Reshaping a nanobody against a DUF6950 family protein

The starting design is a 118-residue nanobody that sits against its target, a DUF6950 family protein from Caulobacteraceae, using all three of its CDR loops. Every structure and binding outcome here comes from a model's predictions, and none has been measured.

Target sequence: MLDRFLEEATARRFRDGEWDCQLFPAEWVLRVTGLDPAAEWRGRYSTALGRERILKRGGGPLAVMTKGAESVGLQRTSEPKRGDIGLIRVGGRHYGAVCLGGLWAVATSKGLAAVKPDEVERAWGGAAWLSS

Starting nanobody: QVQLVESGGGLVQPGGSLRLSCVDSRSFSGLYVSNWYRQAPGKERELVAALLSFFQAEYADSVKGRFTISRDNAKNTVYLQMRDLKPEDTAVYYCNLRSLITRSSRPWGQGTQVTVSS

Backbone model:
């Protein structure tokens, strides 16, 4: 399931409010669980400025992502595995990301990329992923 | 038929430069780590450079500041720009592409010889 999701993502175009650095991990969770951790804010912006306003109103990217992950039953993990999601920092910027193992996938304005994070600020998953 | 083709090696004096190329007969569409390895006679193949994404690269300590890895997706080509070459850089150089989606690698190519000698 993850391999196919990632293959599809390599052809996606970055578009704030539809497919961007915050919605990318949410789309994976939606694919696996049928529950949308971004339900409260998906589609409510269409620009980078609009995305930043949504994040600021929600208390920052960590708070927004935490609320989304908890709303669909994901649990915090300190040892993320392939397929878990997280908030990572690279070069002073935060990204919503999907764990690939040692690297993390992120949606960028130039497409899907793999990165080695400076920090994994928080990660979520679960042994069952709602019975996969 | 599906092989990486390395080129651009040769004989060069210490302090010289070479640019290696690695061409993949298949498209680079997908999520790949692009690597350069080298193997000197009697030694294990060692990682020299890794291009993790379009903006993130890692290098072995022995080549930092002298070598630069890059990729041109339109040409399906990975490059290794080598500067300030030293005799200890003498080796056969191989490129490698590892898919982060399937976690598989392309078969090794023949490599390209780099010889640094006065």
């Amino acid at each position: 399931m993850l391999d196919r999701f990632l293959e599809e993502a390599t052809a996606r175009r970055f578009r704030d409010g539809e497919w961007d650095c915050q919605l990318f991990p949410a789309e994976w969770v939606l694919r696996v669980t049928g529950l949308d951790p971004a339900a409260e804010w998906r589609g409510r912006y269409s620009t980078a400025l609009g995305r930043e306003r949504i994040l600021k109103r929600g208390g920052g990217p960590l708070a927004v992502m935490t609320k989304g992950a908890e709303s669909v039953g994901l649990q915090r993990t300190s040892e993320p595995k392939r397929g878990d999601i997280g908030l990572i920092r690279v070069g002073g910027r935060h990204y919503g990301a999907v764990c690939l193992g040692g690297l993390w996938a992120v949606a960028t304005s130039k497409g899907l990329a793999a990165v080695k994070p400076d920090e994994v600020e928080r990660a979520w998953g679960g042994a069952a992923w709602l019975s996969s | 038929q599906v092989q990486l083709v390395e080129s651009g090696g040769g004989l060069v004096q210490p302090g010289g430069s070479l640019r290696l190329s690695c061409v993949d007969s298949r498209s680079f569409s997908g999520l790949y780590v692009s690597n350069w390895y080298r193997q000197a006679p009697g030694k294990e193949r060692e990682l020299v450079a890794a291009l993790l994404s379009f903006f993130q690269a890692e290098y072995a300590d022995s080549v930092k500041g002298r070598f630069t890895i890059s990729r041109d997706n339109a040409k399906n080509t990975v490059y290794l720009q080598m500067r300030d070459l030293k005799p200890e850089d003498t080796a056969v150089y191989y490129c490698n592409l590892r898919s982060l989606i399937t976690r598989s690698s392309r078969p090794w190519g023949q490599g390209t010889q780099v010889t640094v000698s006065s």

Residues are numbered sequentially along each chain, without an antibody numbering scheme. The nanobody's CDR1 and CDR2 follow a target strand running from Leu112 to Val115. In CDR1, Leu31 covers target Leu112, Ala113 and Ala114. In CDR2, Phe54 rests against target Thr108, Lys110 and Ala113, and Phe55 against Val115. The binder's Gln56 and Glu58 both engage target Lys116, in the loop just past the strand.

CDR3 takes a neighboring patch. Binder Leu100 meets the target's own Leu100 and Leu103, while binder Ile101 leans on a target helix at Asp3, Leu6 and Glu7. Both form backbone hydrogen bonds with target Arg82. Each design below is made from, and compared with, the best one so far, called the baseline.

The first design is F54L/L100G/I101L, and computed binding goes down sharply. The model cannot place the nanobody with confidence, so there are no new contacts to inspect. Glycine removes the side chain that met the target's two leucines and loosens a backbone that bonded to Arg82. That is a plausible cause, but the smaller residue at 54 and the reshaped one at 101 may contribute.

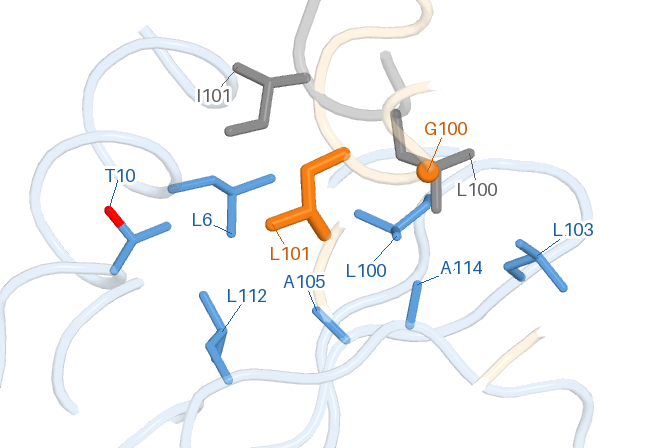
I101L and L100G near target Leu6, Leu100 and Leu103, with old side chains in gray, new ones in orange and target residues in blue. These views use one predicted model apiece and draw its polar contacts as dashes; the description keeps to bonds found in a majority of the models.

F55S/I101Y underperforms in silico by a wide margin, again without a reliable placement. Serine offers little to target Val115, where phenylalanine supplied a nonpolar surface, and tyrosine may be too large for isoleucine's spot against the helix. Either could be responsible.

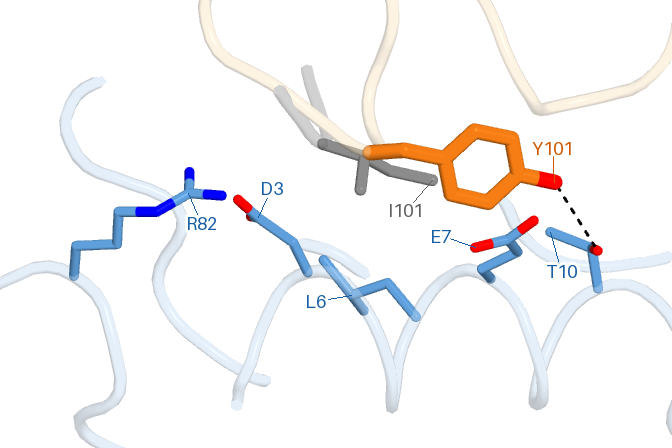
I101Y beside target Asp3, Leu6, Glu7 and Arg82.

With Q56E alone, computed binding drops steeply. The binder's Gln56 lay against target Val115 and Lys116 and hydrogen-bonded to the lysine's backbone, whereas the glutamate version has no dependable pose. An acid near a lysine sounds attractive, but glutamate lacks the amide NH2 that can donate a bond to a backbone carbonyl. Losing that donor, or putting a charge against valine, could explain the result.

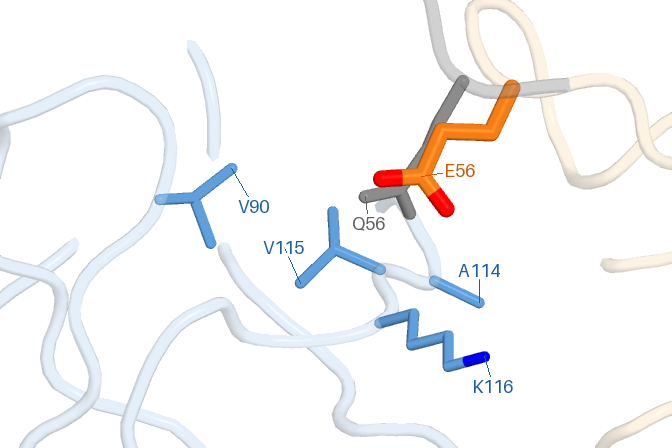
Q56E with target Val115 and Lys116.

Next comes S53L/I101F, which falls far below the baseline in silico and leaves the docking uncertain. Binder Ser53 only grazed target Ala113 and Ala114, and Ile101 was already in contact with the helix. Both replacements add bulk, so crowding is a reasonable guess at either site.

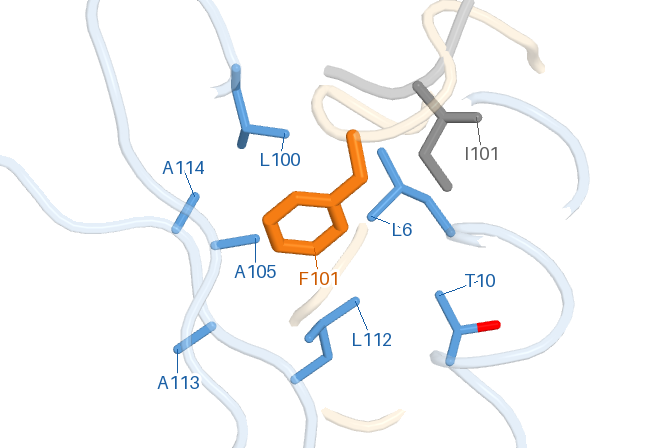
I101F, with target residues including Leu6, Thr10 and Leu112.

For F54P/F55L, computed binding goes down. The two phenylalanines had covered target Thr108, Lys110, Ala113 and Val115, and neither replacement keeps a stable contact. Binder Leu52 picks up target Lys116, evidently too little to compensate. Proline may bend CDR2 away from the target and take its neighbor along, though this design cannot separate the two changes.

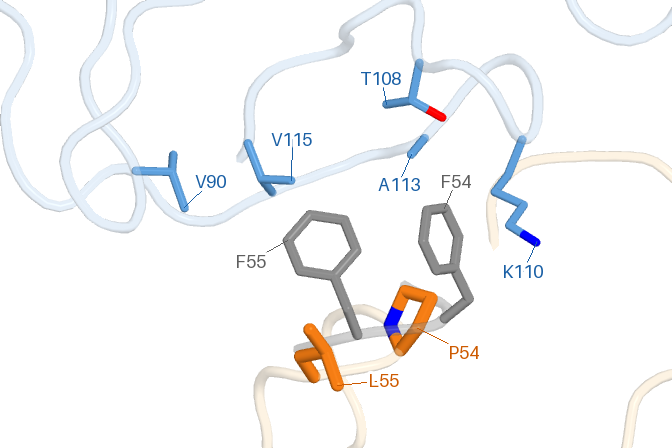
F54P and F55L near target Thr108, Lys110, Ala113 and Val115.

E58R/I101T underperforms the baseline in silico. Arginine still touches target Lys116, but a salt bridge has become a pairing of like charges. Threonine keeps target Leu6 and Glu7 and hydrogen-bonds to the latter, while giving up Asp3 and the backbone bond to Arg82. Binder Leu100 also loses its bond to Arg82 and its contact with target Leu100. CDR2 gains some contacts along the strand, but these apparently do not make up for the losses.

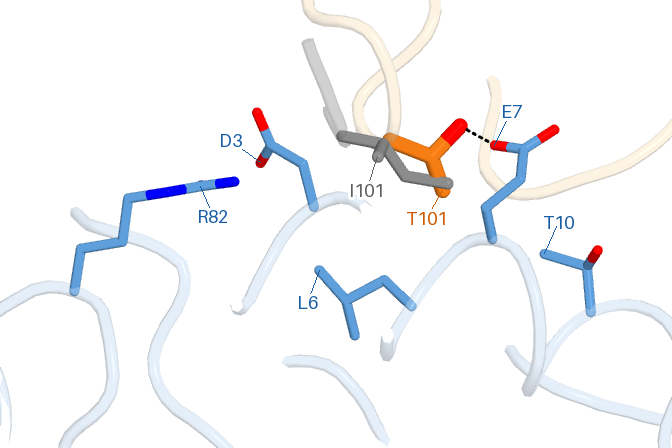
I101T beside target Asp3, Leu6, Glu7 and Arg82.

L31P sends computed binding down a long way, and no convincing complex emerges. The binder's leucine had spanned target Leu112 through Ala114. Proline has less reach and constrains the backbone, so it probably both uncovers this nonpolar patch and distorts CDR1.

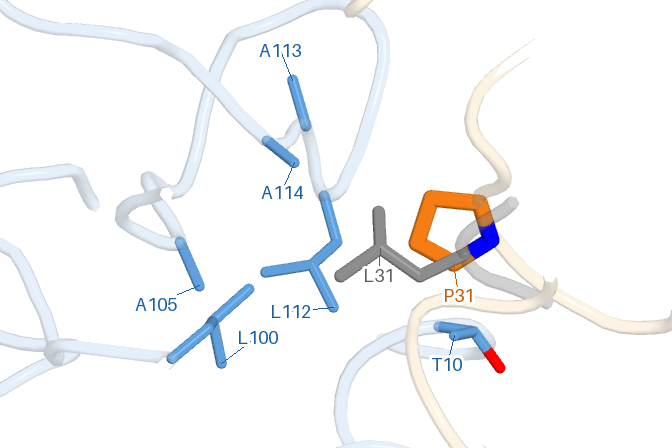
L31P facing target Leu112, Ala113 and Ala114.

L52W leaves computed binding about level. Binder Leu52 made only glancing contact with the target, and tryptophan settles against Leu103, Val115 and Lys116. Meanwhile, binder Leu31 loses target Ala114 and Phe54 loses Ala113. The large ring seems to gain its contacts at its neighbors' expense, and the baseline stays.

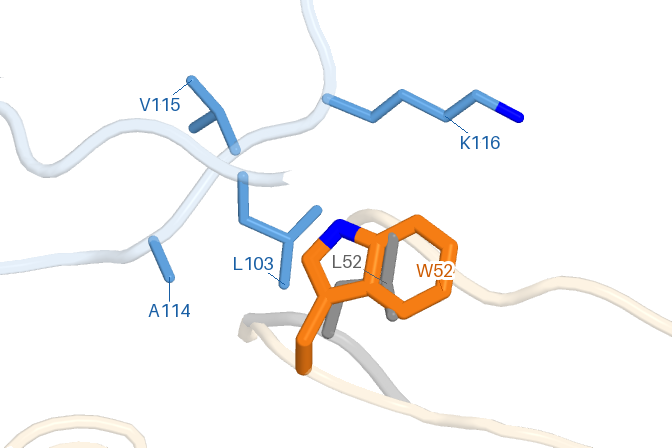
L52W among target Leu103, Ala114, Val115 and Lys116.

The pair L52W/S53W underperforms heavily in silico, with no trustworthy pose. Since L52W was neutral alone, the damage points to tryptophan at 53, by itself or together with the ring next door. There may simply be too little room where serine skimmed target Ala113 and Ala114.

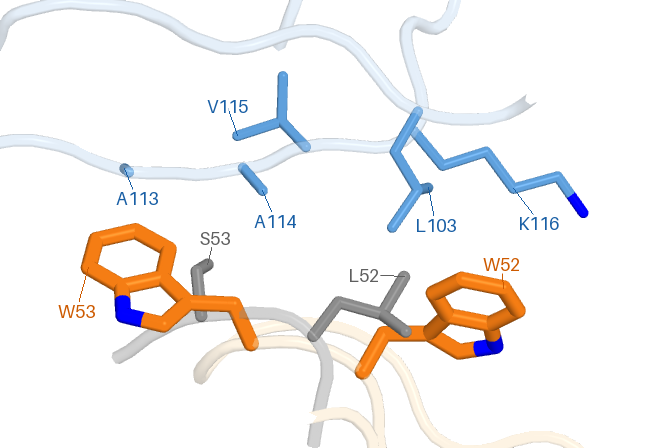
S53W and L52W near target Leu103 and the stretch from Ala113 to Lys116.

With L52I/F54H/A57S, computed binding goes up, and this becomes the baseline. Binder Ile52 makes firm contact with target Leu103 and Ala114, which leucine only brushed. His54 keeps target Lys110 but lets go of Thr108 and Ala113, and position 57 has no lasting contact before or after. A better nonpolar fit at 52 is an appealing explanation, as is a more polar ring beside the lysine's loop, but the three changes share the credit.

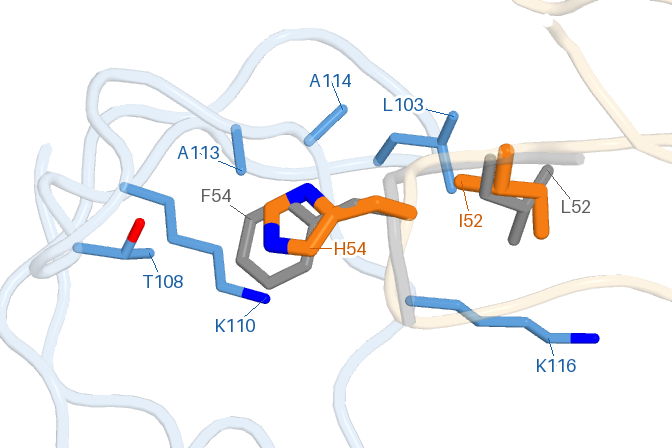
F54H and L52I with target Leu103, Thr108, Lys110 and Ala114.

On that new baseline, I52V/I101V/R103D brings a large fall in computed binding and no well-defined complex. Binder Arg103 sat close to target Arg82, so an aspartate might have been expected to relieve repulsion. However, it also removes the long side chain that lay against Arg82, while the valines trim the contacts with target Leu103 and Ala114 and with the helix. Any benefit from the charge swap is hidden.

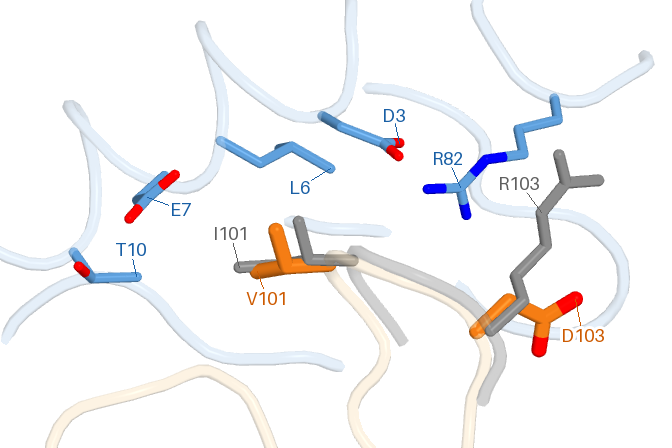
I101V and R103D near target Asp3, Leu6, Glu7 and Arg82.

S53I/Q56W also changes CDR2, and it underperforms badly in silico. In the current baseline, binder Ser53 hydrogen-bonds to the backbone of target Ala114, and Gln56 to that of Lys116. Swapping both for bulky, largely nonpolar residues likely disrupts these bonds, and the model finds no settled arrangement.

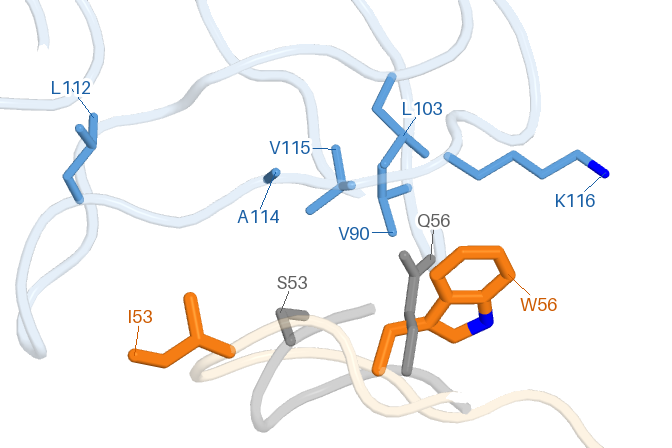
Q56W and S53I near target Ala114, Val115 and Lys116.

L31F makes no real difference to computed binding and is not kept. Leucine touches target Leu112 and Ala113 in this baseline, and phenylalanine extends that to Leu100, Ala105 and Ala114. The patch appears to accommodate a larger hydrophobic residue, but the contacts do not explain why the wider coverage earns nothing.

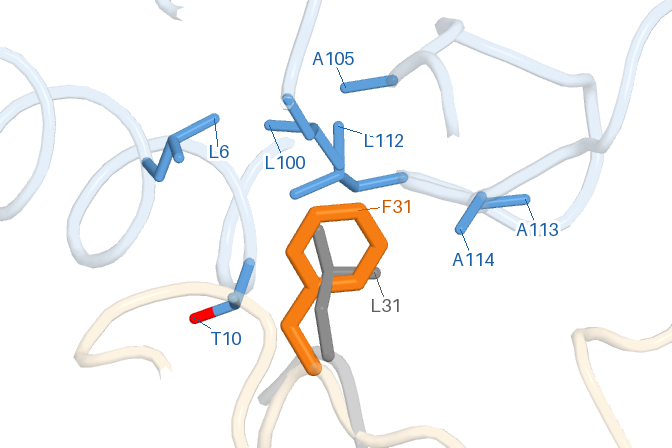
L31F with target Leu100, Ala105, Leu112, Ala113 and Ala114.

When S53I is made on its own, computed binding goes down sharply and the pose is again unresolved. This change is therefore sufficient for a large loss without Q56W. Isoleucine cannot make serine's side-chain hydrogen bond to target Ala114, and it branches right beside the binder's backbone, where space may be tight.

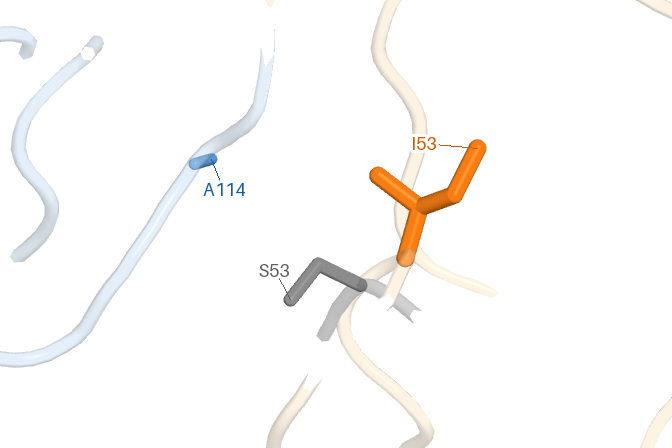
S53I next to target Ala114.

At the same position, S53M performs on a par with the baseline in silico and is not adopted. Methionine rests against target Ala114 in place of the hydrogen bond, while binder His54 loses target Lys110. So the serine's bond is dispensable, and shape may matter more. A flexible, unbranched chain can perhaps find room that isoleucine cannot, which would also fit the earlier designs containing leucine or tryptophan here.

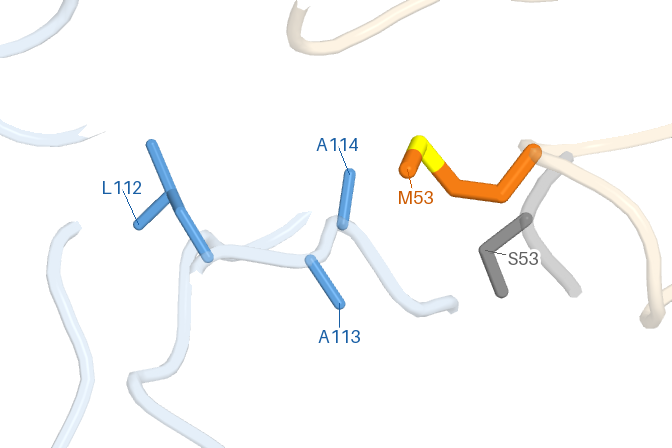
S53M beside target Leu112, Ala113 and Ala114.

F55L/S104T outperforms the baseline in silico and replaces it. Binder Leu55 holds target Val115 as phenylalanine did, and position 104 makes no persistent contact as either serine or threonine. Nearby, binder Ser53 now nestles against target Ala113 and Ala114, and His54 gains a hydrogen bond to Thr108. The smaller leucine may let CDR2 sit closer, though S104T could play a part. F55L also appeared in the weaker design with F54P, which suggests that its effect depends on its neighbors.

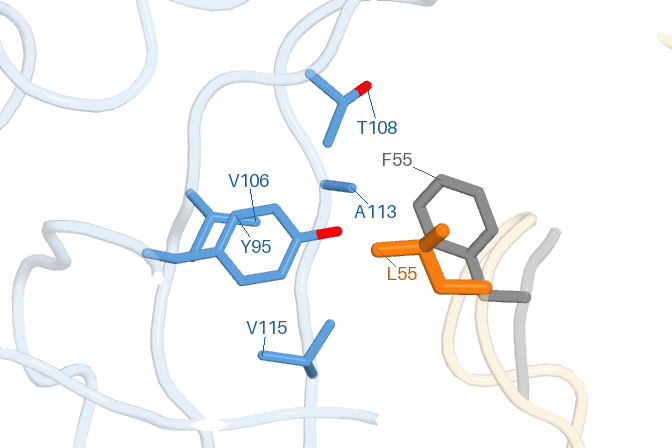
F55L with target Val115, Ala113 and Thr108.

S34L raises computed binding, and the baseline moves to this design. Neither serine nor leucine at this CDR1 position has a sustained contact with the target, so the contacts do not account for the gain. Leucine might fill space within the nanobody and steady its loops.

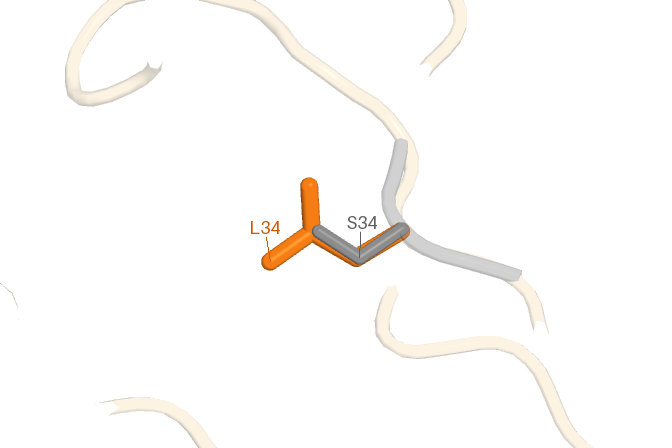
S34L, with no target residue close enough to be drawn.

That makes the best design overall S34L/L52I/F54H/F55L/A57S/S104T relative to the start. It far outperforms the starting nanobody in silico, and its interface is predicted with confidence.

Final nanobody: QVQLVESGGGLVQPGGSLRLSCVDSRSFSGLYVLNWYRQAPGKERELVAALISHLQSEYADSVKGRFTISRDNAKNTVYLQMRDLKPEDTAVYYCNLRSLITRTSRPWGQGTQVTVSS

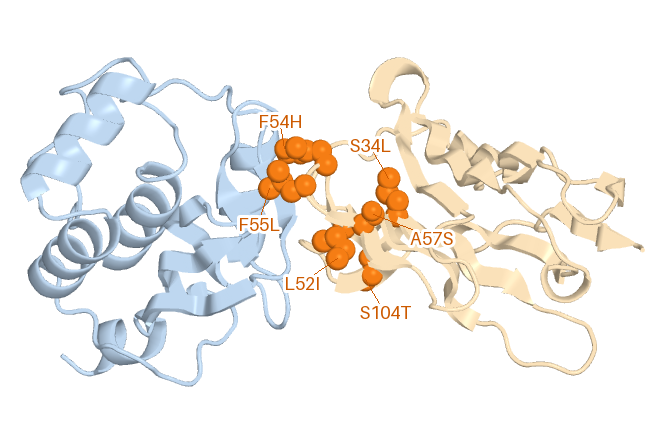
The whole final complex, with the target in pale blue, the binder in pale orange and the side chains that differ from the start as orange spheres.

For this target, the predictions favor a close fit along the strand from Leu112 to Val115, with nonpolar side chains covering it and polar ones bonding to its backbone and the adjoining loops. Binder position 31 suits leucine or phenylalanine. The best CDR2 has isoleucine at 52 against target Leu103 and Ala114, serine at 53 bonding to Ala114, histidine at 54 reaching Thr108, and leucine at 55 on Val115. Target Lys116 is best served by a neutral glutamine at 56 and a negative glutamate at 58. Away from the contact surface, leucine is preferred to serine at 34.

In CDR3, the predictions favor keeping binder Leu100 and Ile101, which cover the target's leucines and helix and bond to Arg82 through their backbones. Every design that altered them did worse, although always with other changes present. The clearest things to avoid are proline at 31, glutamate at 56 and isoleucine at 53. Other branched or bulky residues at 53, proline at 54 and a positive charge at 58 are also suspect. Larger rings at 31 and 52 add contacts, but bring no predicted gain in binding.